Side-chain requirements of a minibinder against a SufE family protein

The binder covers a mostly helical surface on a SufE family protein from Sessilibacter corallicola. One target helix presents aromatic, aliphatic and basic side chains, and neighbouring segments add serines, a histidine and exposed backbone groups.

Target sequence: MKAESQFFDMSAVDINQLHQAKGWQQKYKLLLRWGKLIQPDCAIRIDDFKLNACEANTWVKCTKLLENSDPILTIRFDSESSVVKGLGILILYHCHEKSFEAVRDFDLDGLMTDLQLTSHLSPSRVNGFLSLWTAVKSFCKHH

Starting sequence of the 65-residue, three-helix binder: MSPEHRRIVRETRDFMREDGDEFSVQAFIELARMAVMVQAGQDAVTEEQEEEIAQEAIRIIEAEQ

Structure prediction before any mutation:
């Protein structure tokens, strides 16, 4: 069993393909494909980990690990929305098993702007996805 | 459901199948809802439209099985 229950082979994720994709539908097709890497995680499907701002049931559990005294972020993430799982790949790719410093330096807003992904989402989907990012950032700020 | 929205849902199905990729019915529904919103010039789909799109997507998948 994977140690963090979210451990999976991110080598299938190639962010350059996302930048090179011609149009929003190709980008979301890639994200949906990668989102299937996120297996259901029933252990975190509890209210303590639920994102209340997300209309789709979505759960996130952040944990700090110390590796040679360096804080490393680990993320367990689950959602009933395939689109939210796909977008969550962007956060997992850049933040899961990364130092708190690397997470703090990651500019998700800039990435979303460069990819032009938010203009094709309803406001409720945008708010839900951003609540996931807010939870990750808040964890790194306060732990 | 309008004929335009029905066409958009079918086009979304065709698009998702182009590379032989497997996808869930839920992923198809979500992308179809996005496509209706974008191509029809809407800021959001209504709750009624969300249900109509889901029913059409399910109908298409069931007819293909």
């Amino acid at each position: 069993m994977k140690a963090e229950s979210q451990f999976f082979d991110m080598s299938a994720v190639d962010i350059n393909q996302l930048h090179q994709a011609k149009g929003w539908q190709q980008k979301y097709k890639l994200l949906l494909r990668w989102g299937k890497l996120i297996q259901p995680d029933c252990a975190i499907r509890i209210d303590d980990f639920k994102l209340n701002a997300c209309e789709a049931n979505t759960w996130v559990k952040c944990t700090k690990l110390l590796e040679n005294s360096d804080p490393i972020l680990t993320i367990r993430f689950d959602s009933e929305s395939s689109v939210v799982k796909g977008l969550g790949i962007l956060i997992l790719y850049h933040c899961h098993e990364k130092s708190f410093e690397a997470v703090r330096d990651f500019d998700l807003d800039g990435l979303m702007t460069d990819l032009q992904l938010t203009s094709h989402l309803s406001p409720s989907r945008v708010n839900g996805f951003l609540s996931l990012w807010t939870a990750v950032k808040s964890f790194c700020k306060h732990h | 459901m309008s004929p335009e929205h029905r066409r958009i849902v079918r086009e979304t199905r065709d698009f998702m199948r182009e590379d032989g990729d497997e996808f869930s019915v839920q992923a198809f529904i979500e992308l179809a809802r996005m496509a209706v919103m974008v191509q029809a010039g809407q800021d959001a789909v209504t709750e009624e439209q969300e249900e109509e799109i889901a029913q059409e997507a399910i109908r298409i998948i069931e007819a293909e099985q």

Every structure described here, and every gain, loss or lack of change in binding, is a computed estimate rather than a measurement.

At the start, the binder's second helix lays Leu31, Met34 and Val38 against target Trp24, while its Glu30 reaches a polar site around target Ser81. Each trial mutates the best binder so far, called the parent sequence. Residues belong to the binder unless assigned to the target.

1. Phe15Tyr, Ala27Asp and Glu30Tyr are made together. Phe15 lies against target Gln25, Gln26 and Lys29, and Ala27 against target Leu32. Glu30 hydrogen-bonds to target Ser81 and the backbone of target Ser82 and Val83, and pairs with target Arg125. Predicted binding after these mutations is far weaker. No reliable pose emerges; losing the glutamate's network is a plausible cause, though it is not isolated.

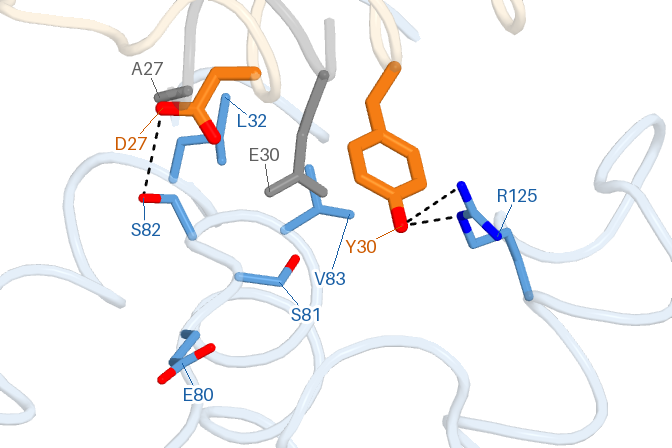
Glu30Tyr and Ala27Asp near target Leu32, Ser81 and Arg125, with old side chains gray, new ones orange and target residues blue. Only one of the repeated predictions is pictured each time, with dashes for its possible hydrogen bonds; the text goes by what most predictions agree on, which may be fewer bonds.

2. Gln26Arg changes a second-helix residue that grazes target Glu80 and Ser82. For this variant, the interface is predicted to bind worse. Arginine might seem suited to a nearby glutamate, but the binder cannot be placed with confidence, so contacts do not explain the loss.

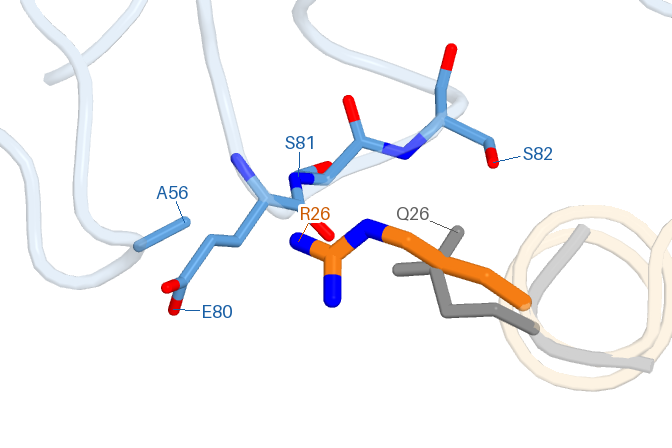
Gln26Arg overlaid on the parent pose near target Glu80 and Ser82.

3. Glu22Asp and Phe23Met alter loop residues that brush target Lys36, while Met34Tyr replaces a side chain nestled among target Trp24, Tyr28, His120 and Leu121. With these mutations, the modelled binder appears to bind far less tightly. Its position is uncertain. A rigid, hydroxyl-bearing ring may fit this pocket less well than flexible methionine, although the loop changes could contribute.

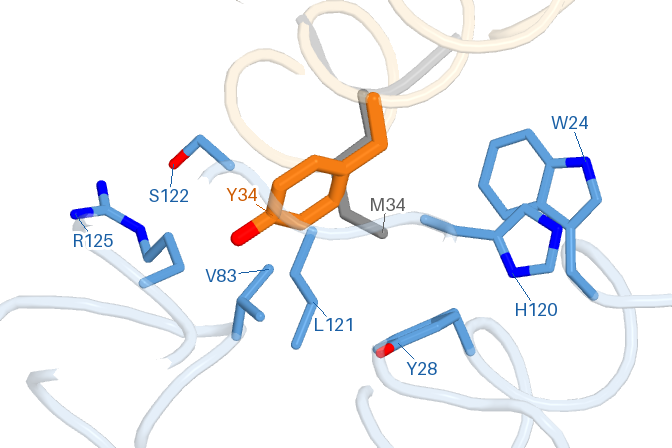
Met34Tyr overlaid on the parent pose among target Trp24, Tyr28, His120 and Leu121.

4. Ala35Ile enlarges a second-helix residue in marginal contact with target Trp24 and Gln25. Bearing this substitution, the binder is expected to bind less strongly. No dependable pose results, perhaps because a branched side chain lacks room beside the tryptophan.

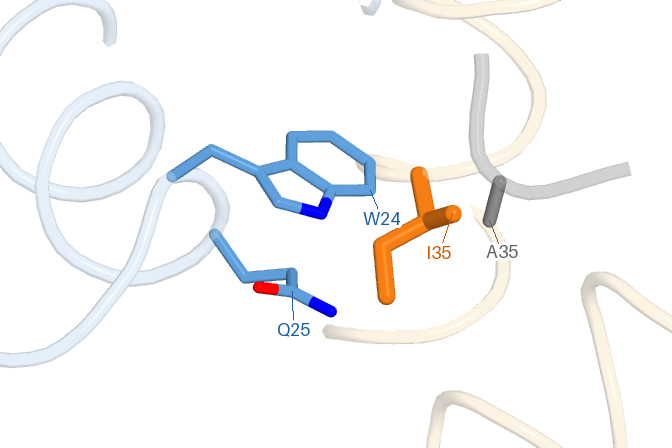
Ala35Ile beside target Trp24 and Gln25.

5. Glu18Arg and Glu22Val change loop residues that skim target Lys29 and Lys36, respectively, and Glu30Ala truncates the partner of target Ser81 and Arg125. Computed binding afterwards is much weaker. The complex is unresolved, but removing three carboxylates facing basic residues probably costs electrostatic attraction.

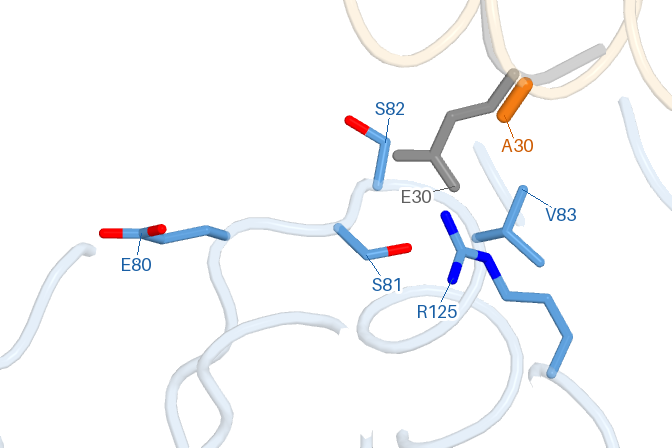
Glu30Ala overlaid on the parent pose near target Ser81, Ser82 and Arg125.

6. Asp21Ala replaces a loop residue that forms a salt bridge with target Arg33. The variant's interface is predicted to bind worse. Although no trustworthy pose is found, this single mutation suggests that the charge pair helps secure the loop.

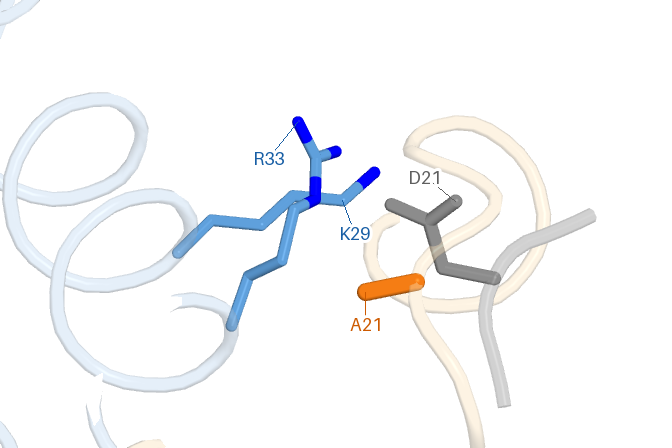
Asp21Ala overlaid on the parent pose near target Lys29 and Arg33.

7. Thr12Asn, Glu18Trp and Gln39Tyr alter the periphery: Thr12 lightly touches target Gln25, Glu18 skims target Lys29, and Gln39 has no steady partner. With them, the binder appears in the calculation to bind far less tightly. Its placement is unclear and the loss unexplained, though trading an acid near lysine for a bulky ring may contribute.

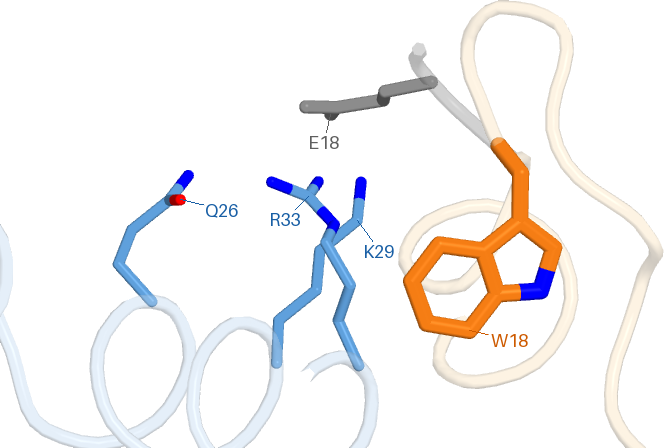
Glu18Trp overlaid on the parent pose near target Gln26, Lys29 and Arg33.

8. Ala27Ser adds a hydroxyl to the small residue resting on target Leu32. Bearing it, the binder binds with about the same predicted strength, and the parent sequence is retained. Serine keeps the leucine contact, probably because it is scarcely larger than alanine.

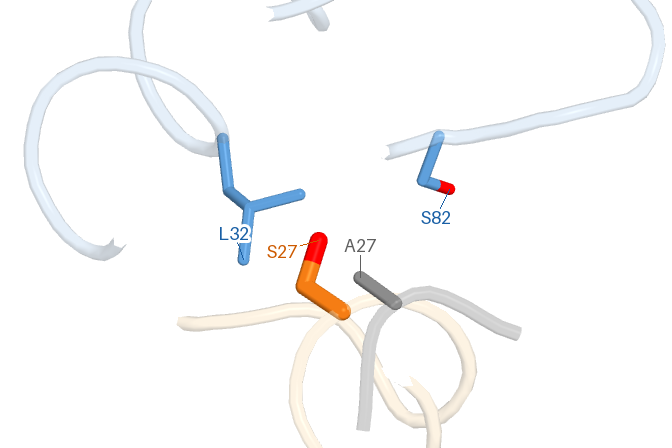
Ala27Ser beside target Leu32 and Ser82.

9. Asp19Glu and Glu22Asp change the lengths of loop acids that graze target Lys29 and Lys36, while Met37Leu alters a contact with target His120, Leu121 and Ser122. Binding after these mutations is predicted to be far weaker. No convincing pose remains. Since charge is conserved, side-chain reach or shape may be responsible.

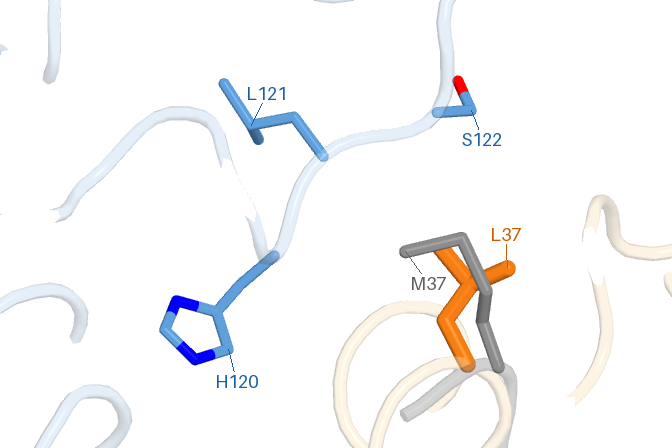
Met37Leu overlaid on the parent pose near target His120, Leu121 and Ser122.

10. Glu50Lys reverses a charge on the third helix, at a position without steady target contact. For this variant, the modelled interface binds far better, and it becomes the parent sequence. Lys50 also lacks a steady partner in this model, but Phe23 now settles against target Lys29, Leu32 and Arg33. Direct contacts at position 50 do not explain the gain, which may reflect longer-range electrostatics.

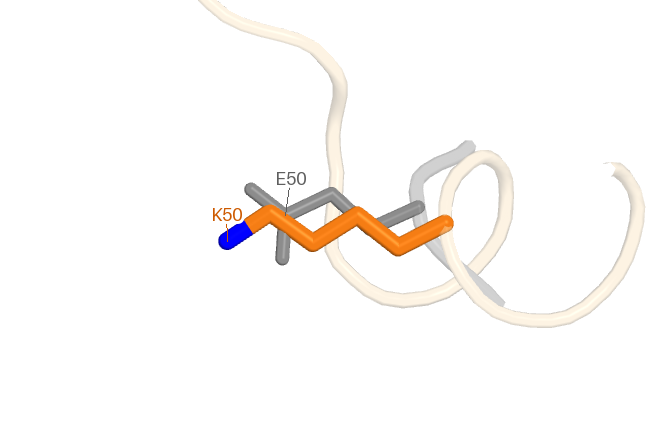
Glu50Lys, with no target residue close enough to be drawn.

11. Gln26Arg, Met37Gln and Val38Thr all fall on the second helix. Gln26 grazes target Glu80 and Ser82, Met37 covers target His120 to Ser122, and Val38 meets target Trp24 and His120. With these mutations, the binder is predicted to bind more tightly, and all three join Lys50 in the parent sequence. Arg26 hydrogen-bonds to the backbone of target Glu80, Gln37 makes only glancing contacts, and Asp43 now meets target Pro123. Thr38 keeps the tryptophan contact and hydrogen-bonds to target His120, suggesting that a valine-like shape with a hydroxyl suits this partly polar edge. No single mutation can be credited, and Gln26Arg alone is unfavourable in the starting sequence.

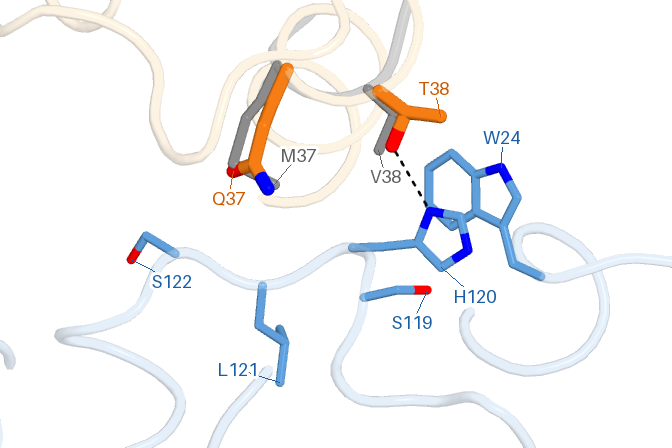
Met37Gln and Val38Thr near target Trp24, His120 and Leu121.

12. Met16Asp places an acid on the first helix, where methionine lightly touches target Lys29 and Leu32. Bearing it, the binder is expected to bind far less strongly. Asp16 only grazes the lysine. Despite new contacts at Phe23 and Gln37, Ala27 leaves target Leu32, and hydrogen bonds from Glu22 to target Lys36 and from Glu30 to target Val83 disappear. A charge beside the leucine patch may unsettle the wider interface.

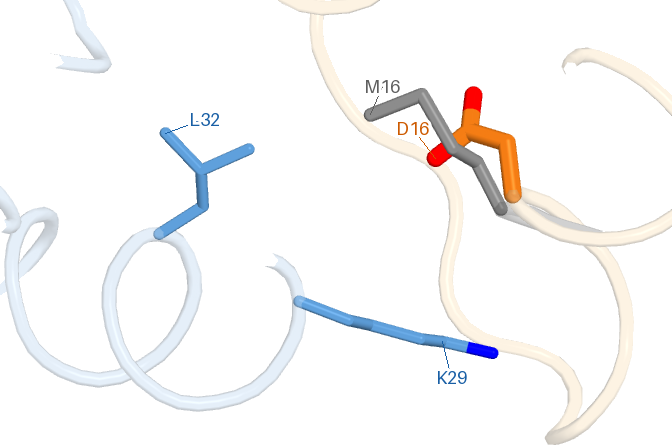
Met16Asp near target Lys29 and Leu32.

13. Arg13Val, Ala27Asp and Thr38Pro change, respectively, a residue without steady contact, one on target Leu32, and one engaging target Trp24 and His120. Computed binding afterwards is far weaker. Asp27 gains a salt bridge to target Lys36 and a hydrogen bond to target Ser82, but Pro38 holds no steady contact, Met34 loses target His120 and Asp43 loses target Pro123. Proline, lacking a backbone amide hydrogen, may distort the helix enough to outweigh the new bonds.

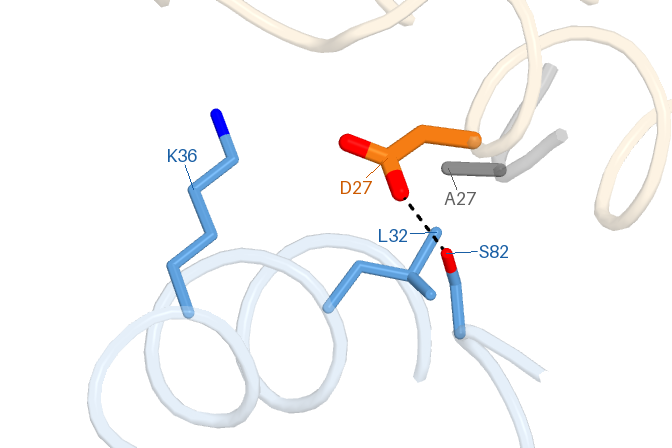
Ala27Asp near target Leu32, Lys36 and Ser82.

14. Glu22Phe, Phe23Ile and Asp43Glu alter the loops. Glu22 makes a backbone hydrogen bond to target Lys36, Phe23 spans target Lys29, Leu32 and Arg33, and Asp43 touches target Pro123. This variant's interface is predicted to bind far worse. Positions 22 and 43 keep their contacts, whereas Ile23 touches target Leu32 and Lys36, and Glu18 loses its backbone bond to target Lys29. Isoleucine probably cannot cover the long basic side chains as a flat ring does.

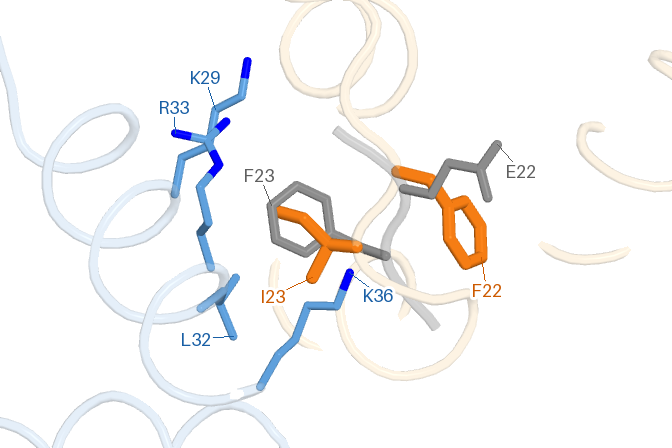
Phe23Ile and Glu22Phe near target Lys29, Leu32, Arg33 and Lys36.

15. Phe15Asn, Phe23Trp and Ala27Leu replace three residues lining the target helix between its Gln25 and Arg33. With them, the modelled binder appears to bind much less tightly. Asn15 and Thr12 hydrogen-bond to target Gln25, and Leu27 reaches target Lys29 and Leu32, but Trp23 finds no steady contact and Glu30 loses target Ser81. The new contacts seem insufficient to replace the lost aromatic packing and hydrogen bonding.

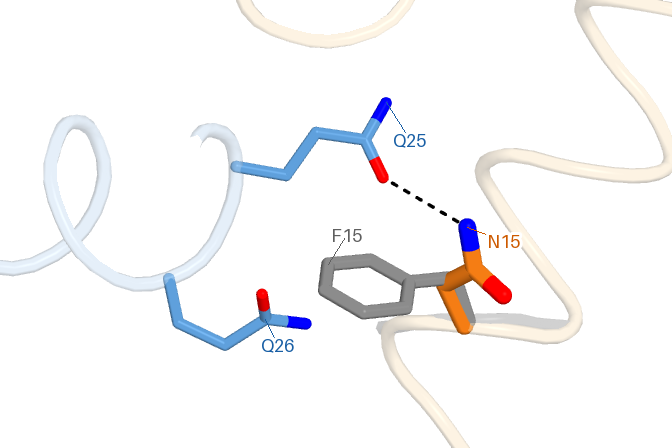
Phe15Asn near target Gln25 and Gln26, with the old binder overlaid on the new pose.

16. Glu22Pro, Thr38Ile and Ala44Arg are combined. Glu22 has its backbone bond to target Lys36, Thr38 engages target Trp24 and His120, and Ala44, in a loop, brushes target Ser122. Bearing these substitutions, the binder is predicted to bind far less strongly. No reliable pose shows why, but proline restricts the loop and isoleucine lacks threonine's hydroxyl.

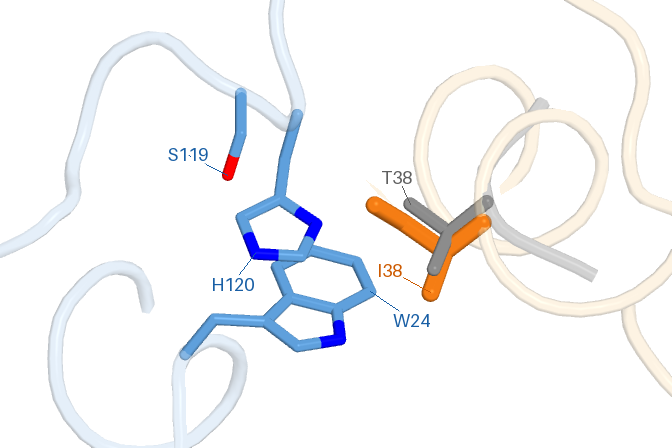
Thr38Ile overlaid on the parent pose near target Trp24 and His120.

17. Met16Phe, Phe23Thr and Glu30Asp change two neighbours of target Lys29 and Leu32 and shorten the acid linking target Ser81, Ser82, Val83 and Arg125. Predicted binding afterwards is far weaker. Phe16 rests on target Lys29, but Thr23 has no steady partner and Asp30 retains only packing against target Val83. Aspartate seems too short for the polar network, although losing the ring at position 23 may matter as much.

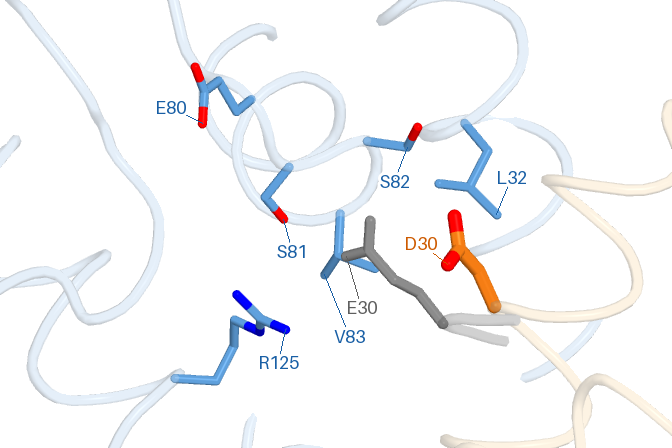
Glu30Asp near target Ser81, Ser82, Val83 and Arg125.

18. Phe15Leu replaces the first-helix ring lying against target Gln25, Gln26 and Lys29. For this variant, the modelled interface binds about as well, and the parent sequence stands. Leu15 loses target Gln26 but keeps the other packing and the backbone hydrogen bond to target Lys29, so aromaticity appears dispensable here.

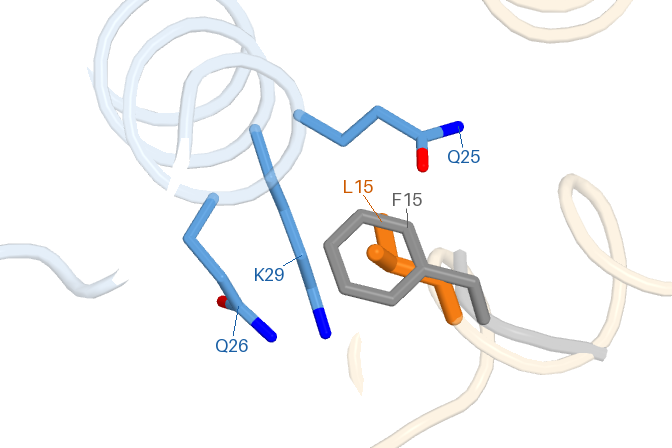
Phe15Leu beside target Gln25, Gln26 and Lys29.

19. Phe15Tyr, Met34Phe and Lys50Glu involve all three helices. Phe15 lies along target Gln25, Gln26 and Lys29, Met34 fills the pocket beside target Trp24, and Lys50, in the current parent sequence, forms a salt bridge with target Glu55. With these mutations, the binder is expected to bind far less tightly. Its pose is uncertain. Glu50 would plausibly repel target Glu55, consistent with trial 10, and Phe34 may crowd the pocket.

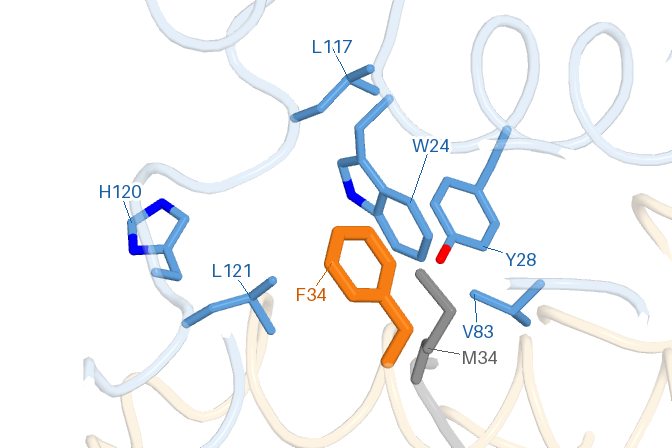
Met34Phe among target Trp24, Tyr28, Val83, His120 and Leu121.

The best design is that of trial 11, carrying Gln26Arg, Met37Gln, Val38Thr and Glu50Lys. It is predicted to bind far better than the starting design, with a confidently modelled interface.

Final sequence: MSPEHRRIVRETRDFMREDGDEFSVRAFIELARMAVQTQAGQDAVTEEQKEEIAQEAIRIIEAEQ

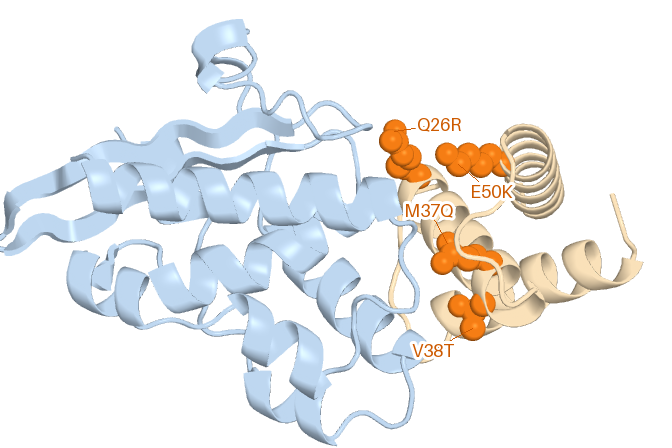
The final complex, with the target pale blue, the binder pale orange and side chains that differ from the start as orange spheres.

The predictions favour an interface centred on the binder's second helix: a full-length glutamate at 30 for target Ser81 to Val83 and Arg125, Leu31 and a flexible Met34 against target Trp24, and small residues at 27 and 35. Arg26, Gln37 and Thr38 are favoured as a group. Along the target's basic helix, the models prefer phenylalanine at 23, aspartate at 21 and methionine over aspartate at 16, and accept phenylalanine or leucine at 15. Lysine at 50, near target Glu55, gives the one gain traceable to a single mutation.

The predictions disfavour an acid at 16, removal of the acid at 21 and branched bulk at 35. On the weaker evidence of combined mutations, they also argue against replacing Glu30 or Phe23, putting an aromatic ring at 34, or introducing proline at 22 or 38.